Side-chain changes in a minibinder against the bacterial ribonuclease VapC

The target, VapC: MKVLIDTNRYVDFCRGDPGVTEILGRAERIAMPFVSLAELRAGFRCGTLGRRNESTLLRFLSSSRVQVLYPDEQTTHSYTGLFAQLRAQGTPIPTNDLWIAALAVQHGLFLCSRDAHFDHLPQLART

The starting binder, 94 residues: DLADDGKPKPGDSDEVRVFRKEYRKLLRKLDRVESKEVKFFLKVDRIVQANGGNDKFVKKLLKYAKKKLAKFRKVLRKLDRQARKVRRKIKAAQ

Predicted structure:
């Protein structure tokens, strides 16, 4: 299983959530979307995520199974397709969630998130 | 730092070996269900993107996909709970 983990599930993992720990433990690959990396670092700088720090994140990212995913040209096609769908549905979601969804469908990833916004995109494979 | 894959280890008791075998069975079930889910939803996305957002068939497909997602999540949550239980038994028996 190849998993895409968002900001909140990364924090849950750091706090020892047994469900997230099991999922990440058996995953072949763990991807962190670039927007979740940015949210974590913004939180460290602004103190919104308590006293978690860059060194803990760097240890997580140093695992051979973990990588950060950045957008490419194909990501923009997935993004615009999902944008058009959400607009037609009348169910907008936050921009960072839309980037996460685009990366998930582009790469065939299993989304590890507890965010209800993804319920508007039933085509997302989810843990 | 991450959970093990349930492979046998030297020095395991007979009890631990039984639990590791049970754990590997659960991991194989999880892999099968997860593979079916990803394949199905990639197909759903391809159909939605090919037909635009206002297609009546697409709207019916997305309703069906919502039901399928709920069904997959129930099965996966049950298997994840069972896997966590077996993993605790392994830890306790070591």
């Amino acid at each position: 299983m190849k998993v895409l983990i968002d900001t909140n599930r990364y924090v849950d993992f750091c706090r020892g959530d047994p469900g997230v720990t099991e999922i990440l433990g058996r995953a072949e690959r763990i991807a962190m979307p670039f927007v979740s990396l940015a949210e974590l670092r913004a939180g460290f700088r602004c103190g919104t995520l308590g006293r978690r720090n860059e060194s803990t994140l760097l240890r997580f990212l140093s695992s051979s199974r973990v990588q950060v995913l950045y957008p490419d040209e194909q990501t923009t096609h997935s993004y615009t397709g999902l944008f058009a769908q959400l607009r037609a549905q009348g169910t907008p979601i936050p921009t960072n969630d839309l980037w996460i969804a685009a990366l998930a469908v582009q790469h065939g990833l299993f989304l590890c998130s507890r965010d209800a916004h993804f319920d508007h995109l039933p085509q997302l494979a989810r843990t | 730092d991450l959970a093990d894959d349930g492979k046998p280890k030297p020095g395991d008791s007979d009890e631990v070996r039984v639990f590791r075998k049970e754990y590997r069975k659960l991991l194989r079930k999880l892999d099968r269900v997860e593979s079916k889910e990803v394949k199905f939803f990639l197909k759903v996305d391809r159909i939605v993107q090919a037909n635009g957002g206002n297609d009546k068939f697409v709207k019916k497909l997305l309703k069906y996909a919502k039901k399928k997602l709920a069904k997959f999540r129930k099965v996966l949550r049950k298997l994840d709970r069972q896997a966590r239980k077996v993993r605790r038994k392994i830890k306790a028996a070591q």

The site on VapC includes the helical residues E22, G25 and R26, the strand residue F110 with nearby G108, and the loop from P122 to T127. Target G81, Q85 and V105 add further helical surface. The binder faces the site mainly with its helices 2 and 3. All structures and binding outcomes here are computed predictions, not experimental measurements. Each round is compared with the reference, the best design up to that point.

1. Binder L30, in helix 2, rests against target R26. What does L30D do, with an acid facing that arginine? Result: The calculation disfavors it, and the starting design remains the reference. No reliable pose emerges. Aspartate may be too short and polar to replace leucine along the arginine's hydrocarbon stem.

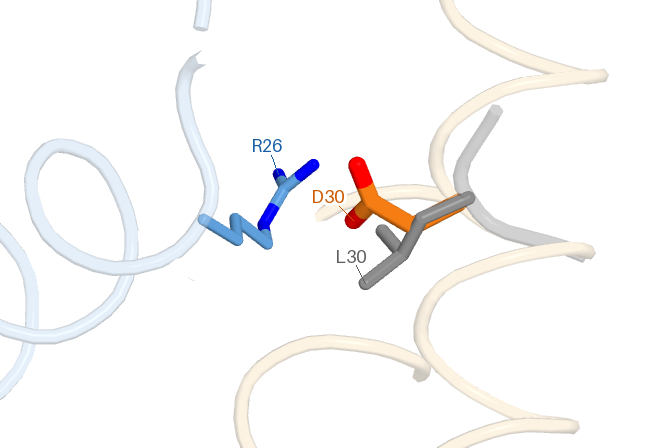
L30D laid onto the earlier pose near target R26, with the old side chain gray, the new one orange and the target blue. Only one of the repeated predictions is pictured each time, with dashes for its possible hydrogen bonds; the text goes by what most predictions agree on, which may be fewer bonds.

2. In helix 3, binder K66 lies against target P122. How does K66L fare beside this proline? Result: The variant is far less likely to bind, by the model, and is dropped. Its placement is uncertain. Leucine could in principle pack on proline, so lysine's reach or charge may supply something more.

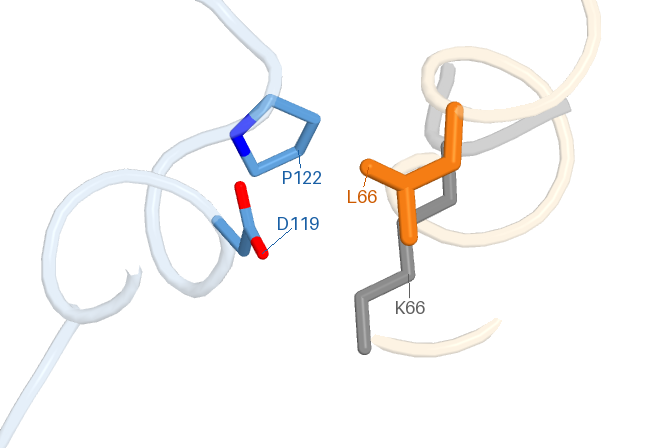
K66L with target D119 and P122.

3. Along binder helix 2, E34 touches target M1 and F110 and forms a salt bridge with R26. Binder V44 touches target Q123, while binder D45 meets target V105 and hydrogen-bonds to Q123. What follows from E34R, V44A and D45P together? Result: The set is disfavored by the calculation and left behind. There is no dependable pose to inspect. Proline may disturb the helix, but the three changes cannot be separated.

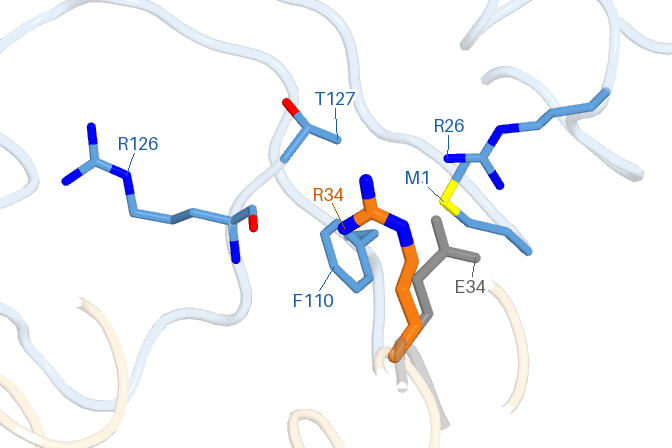
E34R laid onto the earlier pose, with target M1, R26, F110, R126 and T127.

4. Take binder D45 alone, with its contacts to target V105 and Q123. What happens with D45N, which keeps the size and removes the charge? Result: The calculation strongly disfavors it, and the reference stands. The model cannot place this binder with confidence. Since asparagine can also form hydrogen bonds, the contacts do not explain so large a loss.

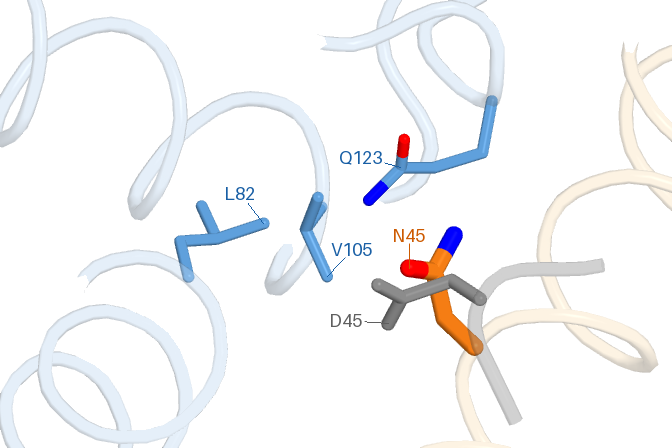
D45N with target L82, V105 and Q123.

5. In helix 2, binder V38 sits on target G108, F110 and A125, binder F41 covers target P122 through A125, and binder Q49 meets target G81. How do V38L, F41Q and Q49A fare? Result: By the model, binding is much less likely, so none is kept. No clear pose is found. A polar glutamine at 41 may give up useful nonpolar packing, though either companion could contribute.

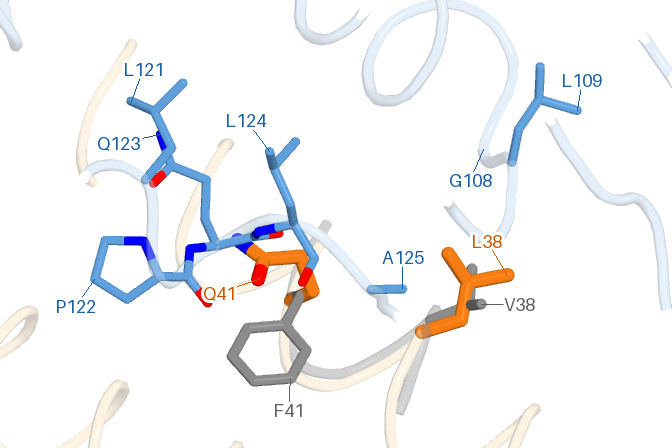
V38L and F41Q laid onto the earlier pose, with target G108, L109 and L121 through A125.

6. Binder D1, in a loop, has no stable partner, F41 covers the target's P122 loop, and binder D80 in helix 3 pairs with target R26. What comes of D1N, F41L and D80E? Result: The calculation strongly favors the trio, which becomes the reference. Binder N1 grazes target G25 and R65, the smaller L41 packs against target Q123 and A125, and binder E80 has no lasting contact. Elsewhere, binder R84 gains a salt bridge to target E22, and binder L2 shifts from target F13 to E22. Leucine may fit the loop better at 41, but no single change can take the credit.

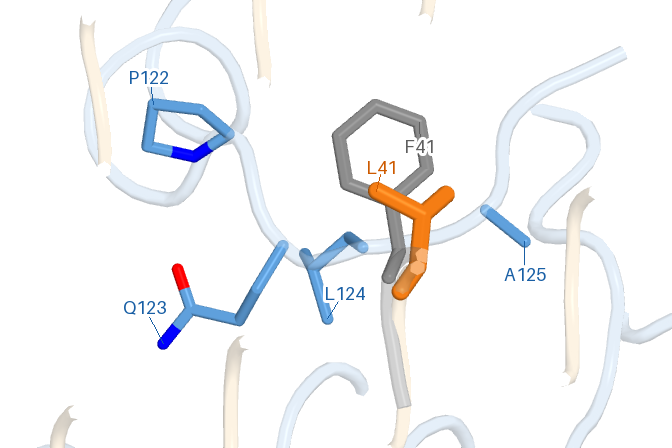
F41L with target P122, Q123, L124 and A125.

7. Binder L62, in helix 3, leans on target P122. What is the effect of L62D? Result: This design is far less likely to bind, by the model, and leucine stays. No trustworthy pose results. A carboxylate against the proline ring would probably shed water without finding a partner in return.

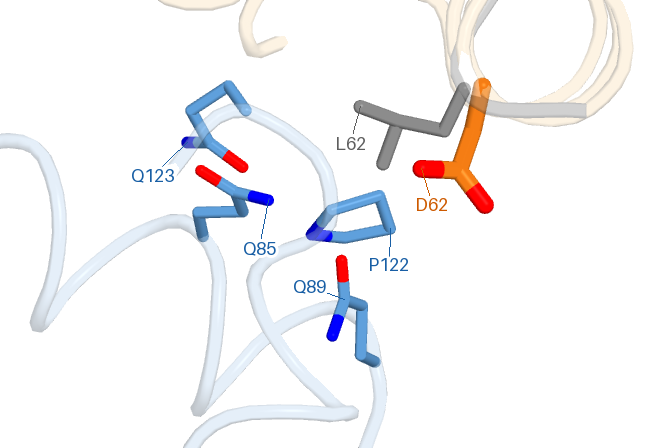
L62D laid onto the earlier pose, with target Q85, Q89, P122 and Q123.

8. Binder V38 now touches target G108 and F110. What does the longer side chain of V38M do here? Result: The change is favored by the calculation and joins the reference. Methionine keeps both partners and also reaches target L109 and A125, suggesting that a flexible nonpolar chain fills this surface better. Binder R73 gains a hydrogen bond to the target R126 backbone, while binder E37 and L42 give up some packing.

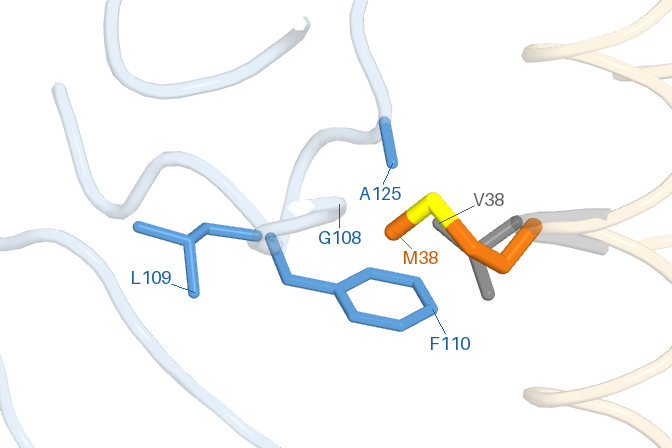
V38M with target G108, L109, F110 and A125.

9. At the binder's tip, N1 only brushes target G25. Does N1H make a difference? Result: The calculation rates the two about equally, so N1 stays. Histidine hydrogen-bonds to the backbone of target G25 and A27 and lies against R26 and R65. Contacts made by a mobile chain end may barely repay the cost of holding it still.

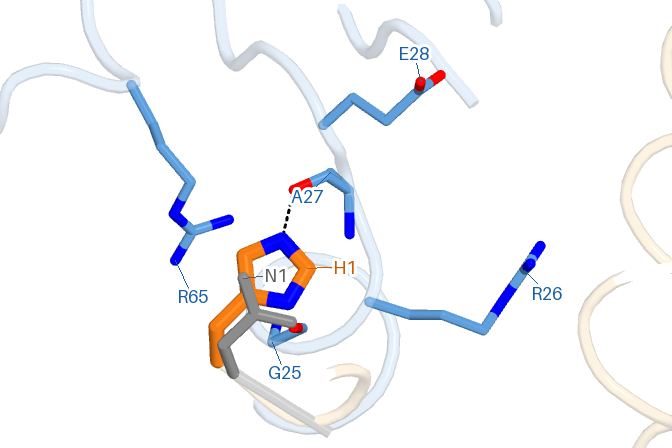
N1H with target G25, R26, A27, E28 and R65.

10. Binder D14, early in helix 2, makes no sustained contact with VapC. What happens with D14P? Result: Binding is about as likely as before, by the model, and the reference is unchanged. Proline finds no partner either. It is probably tolerated because the start of a helix has little need of the backbone NH that proline lacks.

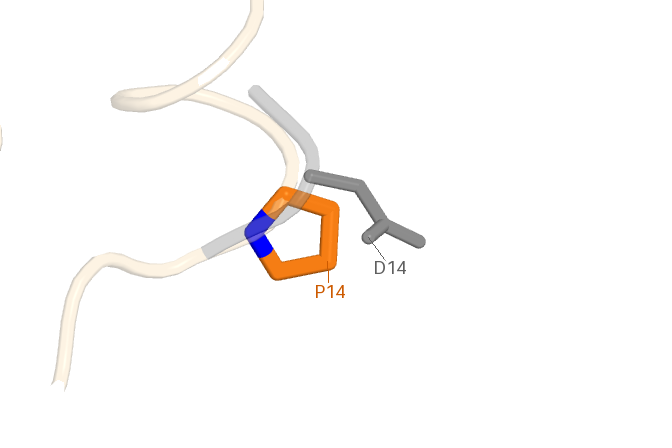
D14P, with no target residue close enough to be drawn.

11. Binder L2, in helix 1, touches target E22 and G25 and shares a backbone hydrogen bond with G25. How does L2H compare? Result: The calculation has no real preference, and L2 is retained. Histidine preserves these contacts and adds target R26, whose salt bridge passes from binder D31 to E80. The position seems not to require a strictly nonpolar side chain.

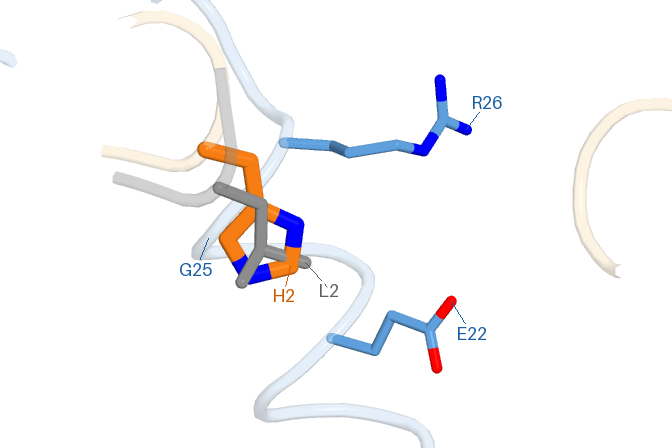
L2H with target E22, G25 and R26.

12. Binder D45 hydrogen-bonds to target Q123, binder K66 rests on target P122, and binder R73 in helix 3 bonds to the target R126 backbone. What do D45R, K66R and R73P do together? Result: They are heavily disfavored by the calculation and discarded. Binder R45 and R66 bond to the backbone of target Q123 and D119, respectively, while binder P73 makes no stable contact. A proline within helix 3 may outweigh those new bonds, though the arginines could share the blame.

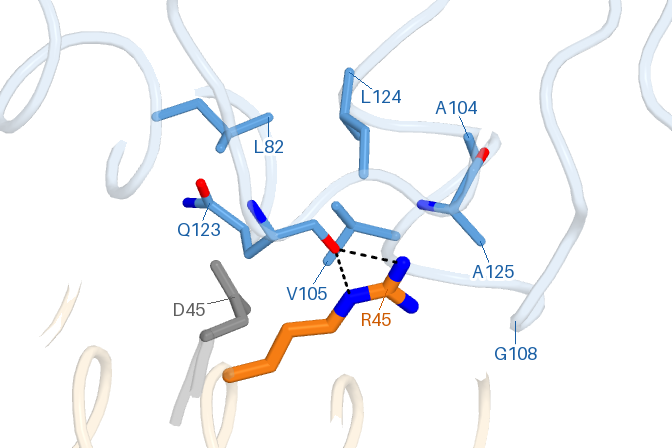
D45R with target residues including L82, V105 and Q123.

13. Binder L2 contacts target E22 and G25, binder L30 contacts target R26, and binder E37 in helix 2 just reaches target F110. Where do L2E, L30F and E37W lead? Result: The model makes binding far less likely, and the reference holds. The new rings at 30 and 37 meet target R26 and F110, but binder E2 and E80 both sit near target E22. Repulsion among these acids is one plausible cause, and the added bulk is another.

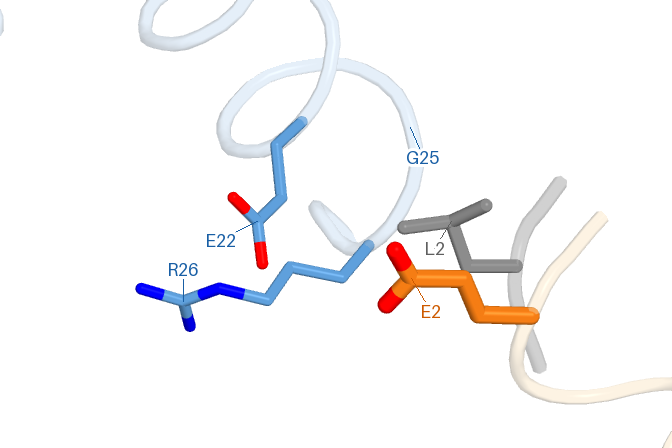
L2E with target E22, G25 and R26.

14. Binder L69, in helix 3, makes only glancing contact with target P122. What about L69K? Result: The variant is more likely to bind, by the model, and becomes the reference. Lysine hydrogen-bonds to the backbone of target P122 and L124, and binder Q49 gains a bond to target Q85. The loop's carbonyl oxygens probably suit a long hydrogen-bond donor, whereas leucine has nothing to offer them.

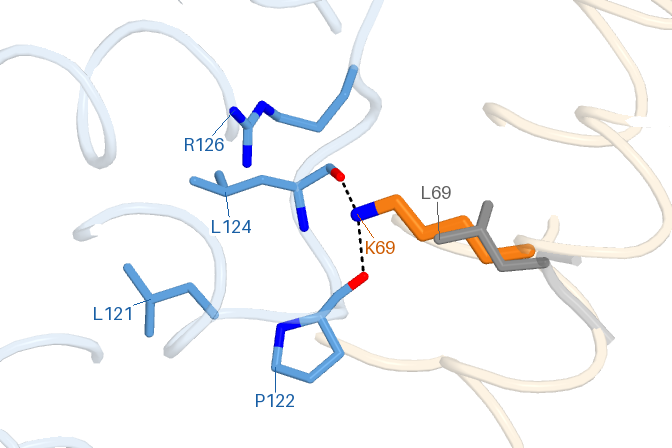
L69K with target L121, P122, L124 and R126.

15. Binder R73 still hydrogen-bonds to the backbone of target R126. How does R73Y fare? Result: It is neither favored nor disfavored by the calculation, and R73 remains. Tyrosine makes no persistent contact, so the arginine's bond appears dispensable here. Losing that bond is therefore unlikely to explain round 12 by itself.

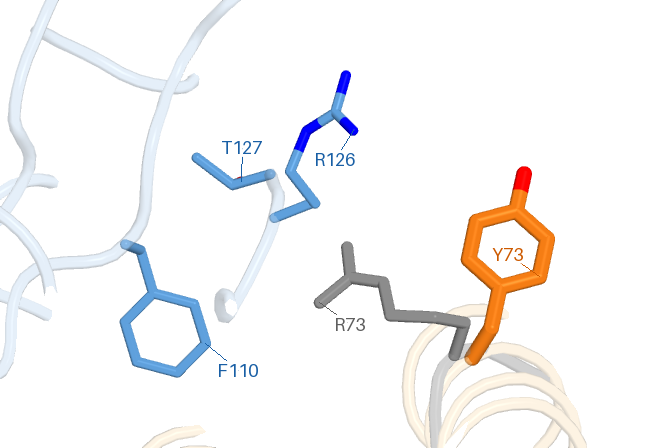
R73Y with target F110, R126 and T127.

16. Binder E34 lies against target M1 and F110 and pairs with the charge of R26. What does the neutral amide of E34Q do? Result: The modeled likelihood of binding hardly moves, and E34 is kept. Glutamine retains the packing without the salt bridge. Target R26 pairs with binder E80 instead, which may compensate, and loses touch with binder L27 and L30.

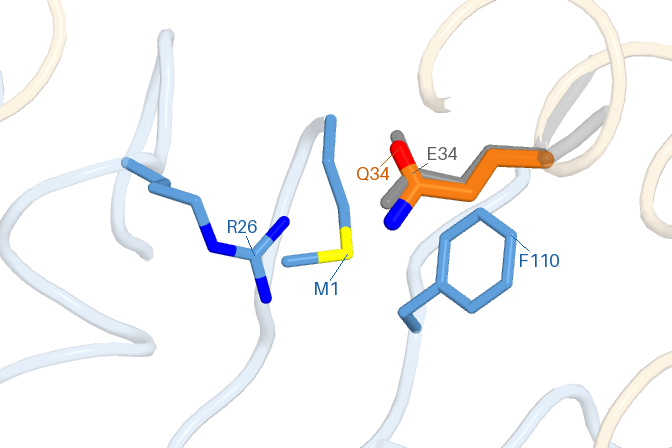
E34Q with target M1, R26 and F110.

17. Binder D45 continues to touch target V105 and hydrogen-bond to Q123. What happens when D45Y puts a large ring there? Result: The calculation finds it about level with the reference, which stays. Tyrosine packs against target S78, L82, V105 and Q123, and its hydrogen bond goes to S78. Charge at 45 thus seems optional in this background. The broader packing may supply compensation that asparagine cannot offer in round 4.

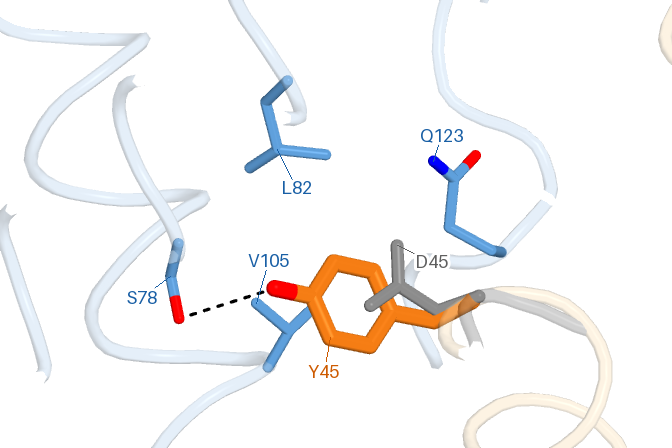
D45Y with target S78, L82, V105 and Q123.

18. Binder L2 touches target E22 and G25, binder D31 in helix 2 skims target M1 and R26, and binder E34 engages target M1, R26 and F110. What follows from L2F, D31L and E34R? Result: By the model, the design is about equally likely to bind, and it is not adopted. Binder F2 moves to a largely nonpolar patch of target F13, L24, I30, F60 and R65. Binder L31 meets target M1, and binder R34 keeps its packing while bonding to target T127 and the R126 backbone. These gains may offset the lost contacts with target R26.

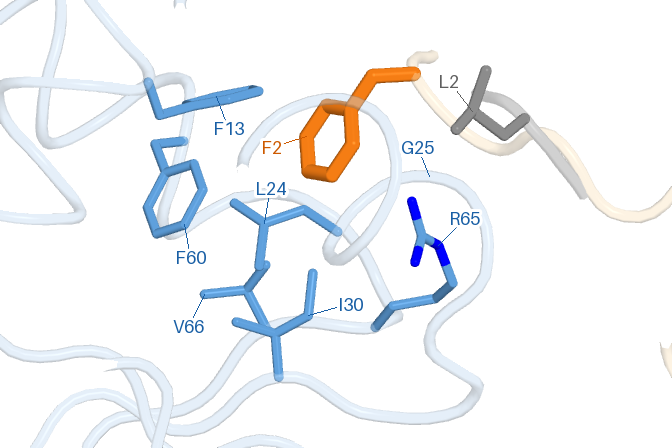
L2F, with the old binder laid onto the new pose, among target residues including F13, L24, I30 and F60.

19. Binder L2 lies on target E22 and G25, binder L30 on target R26, and binder R84 in helix 3 forms a salt bridge with target E22. How do L2D, L30Y and R84I fare? Result: The calculation disfavors the combination, and it is set aside. Binder Y30 still meets target R26, but binder I84 loses its partner, and binder D2 and E80 lie near target E22. As in round 13, crowded acids are a likely cause that cannot be separated from a ring at 30.

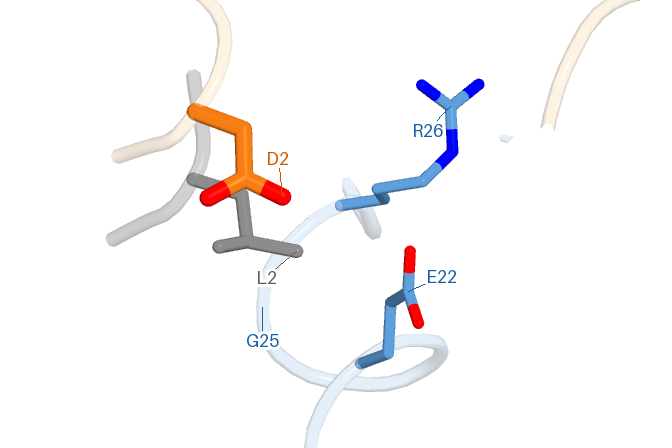
L2D with target E22, G25 and R26.

The best design overall is the reference from round 14, carrying D1N, V38M, F41L, L69K and D80E. The calculation strongly favors it over the start, and its interface is predicted with confidence.

Its sequence: NLADDGKPKPGDSDEVRVFRKEYRKLLRKLDRVESKEMKFLLKVDRIVQANGGNDKFVKKLLKYAKKKKAKFRKVLRKLERQARKVRRKIKAAQ

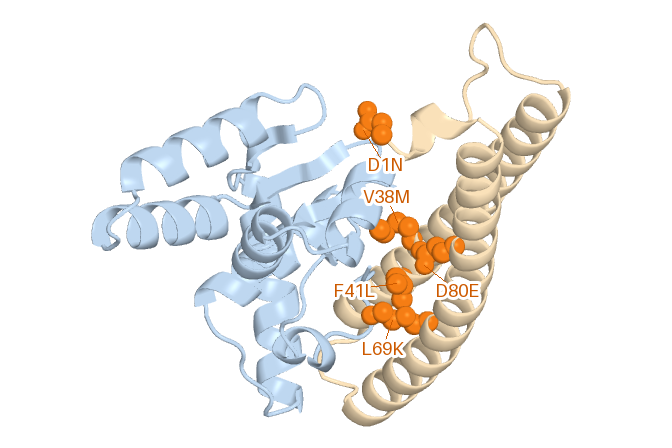
The whole final complex, with the target pale blue, the binder pale orange and the side chains that differ from the start as orange spheres.

What, then, does VapC want from a binder? The predictions favor nonpolar side chains in the middle of binder helix 2, with methionine at 38 spanning target G108, L109, F110 and A125. Leucine at 41 rests on target Q123 and A125, though its support comes only from a combined change. From helix 3, they favor leucine at 62 and lysine at 66 against target P122, and lysine at 69 donating hydrogen bonds to that loop's backbone. Toward the other end of the site, the best design keeps leucine at 30 on target R26 and arginine at 84 opposite target E22.

The model leaves more freedom at binder positions 1, 14, 34 and 73, and accepts neutral rings at 2, so an added contact is no guarantee of a predicted gain. Position 45 is more selective: aspartate and tyrosine both serve, while asparagine is strongly disfavored in the starting design. The predictions argue against aspartate at 30 or 62 and leucine at 66. More tentatively, because these changes come in groups, they also discourage an acid at 2 beside target E22, glutamine at 41, and proline in the interior of either contacting helix.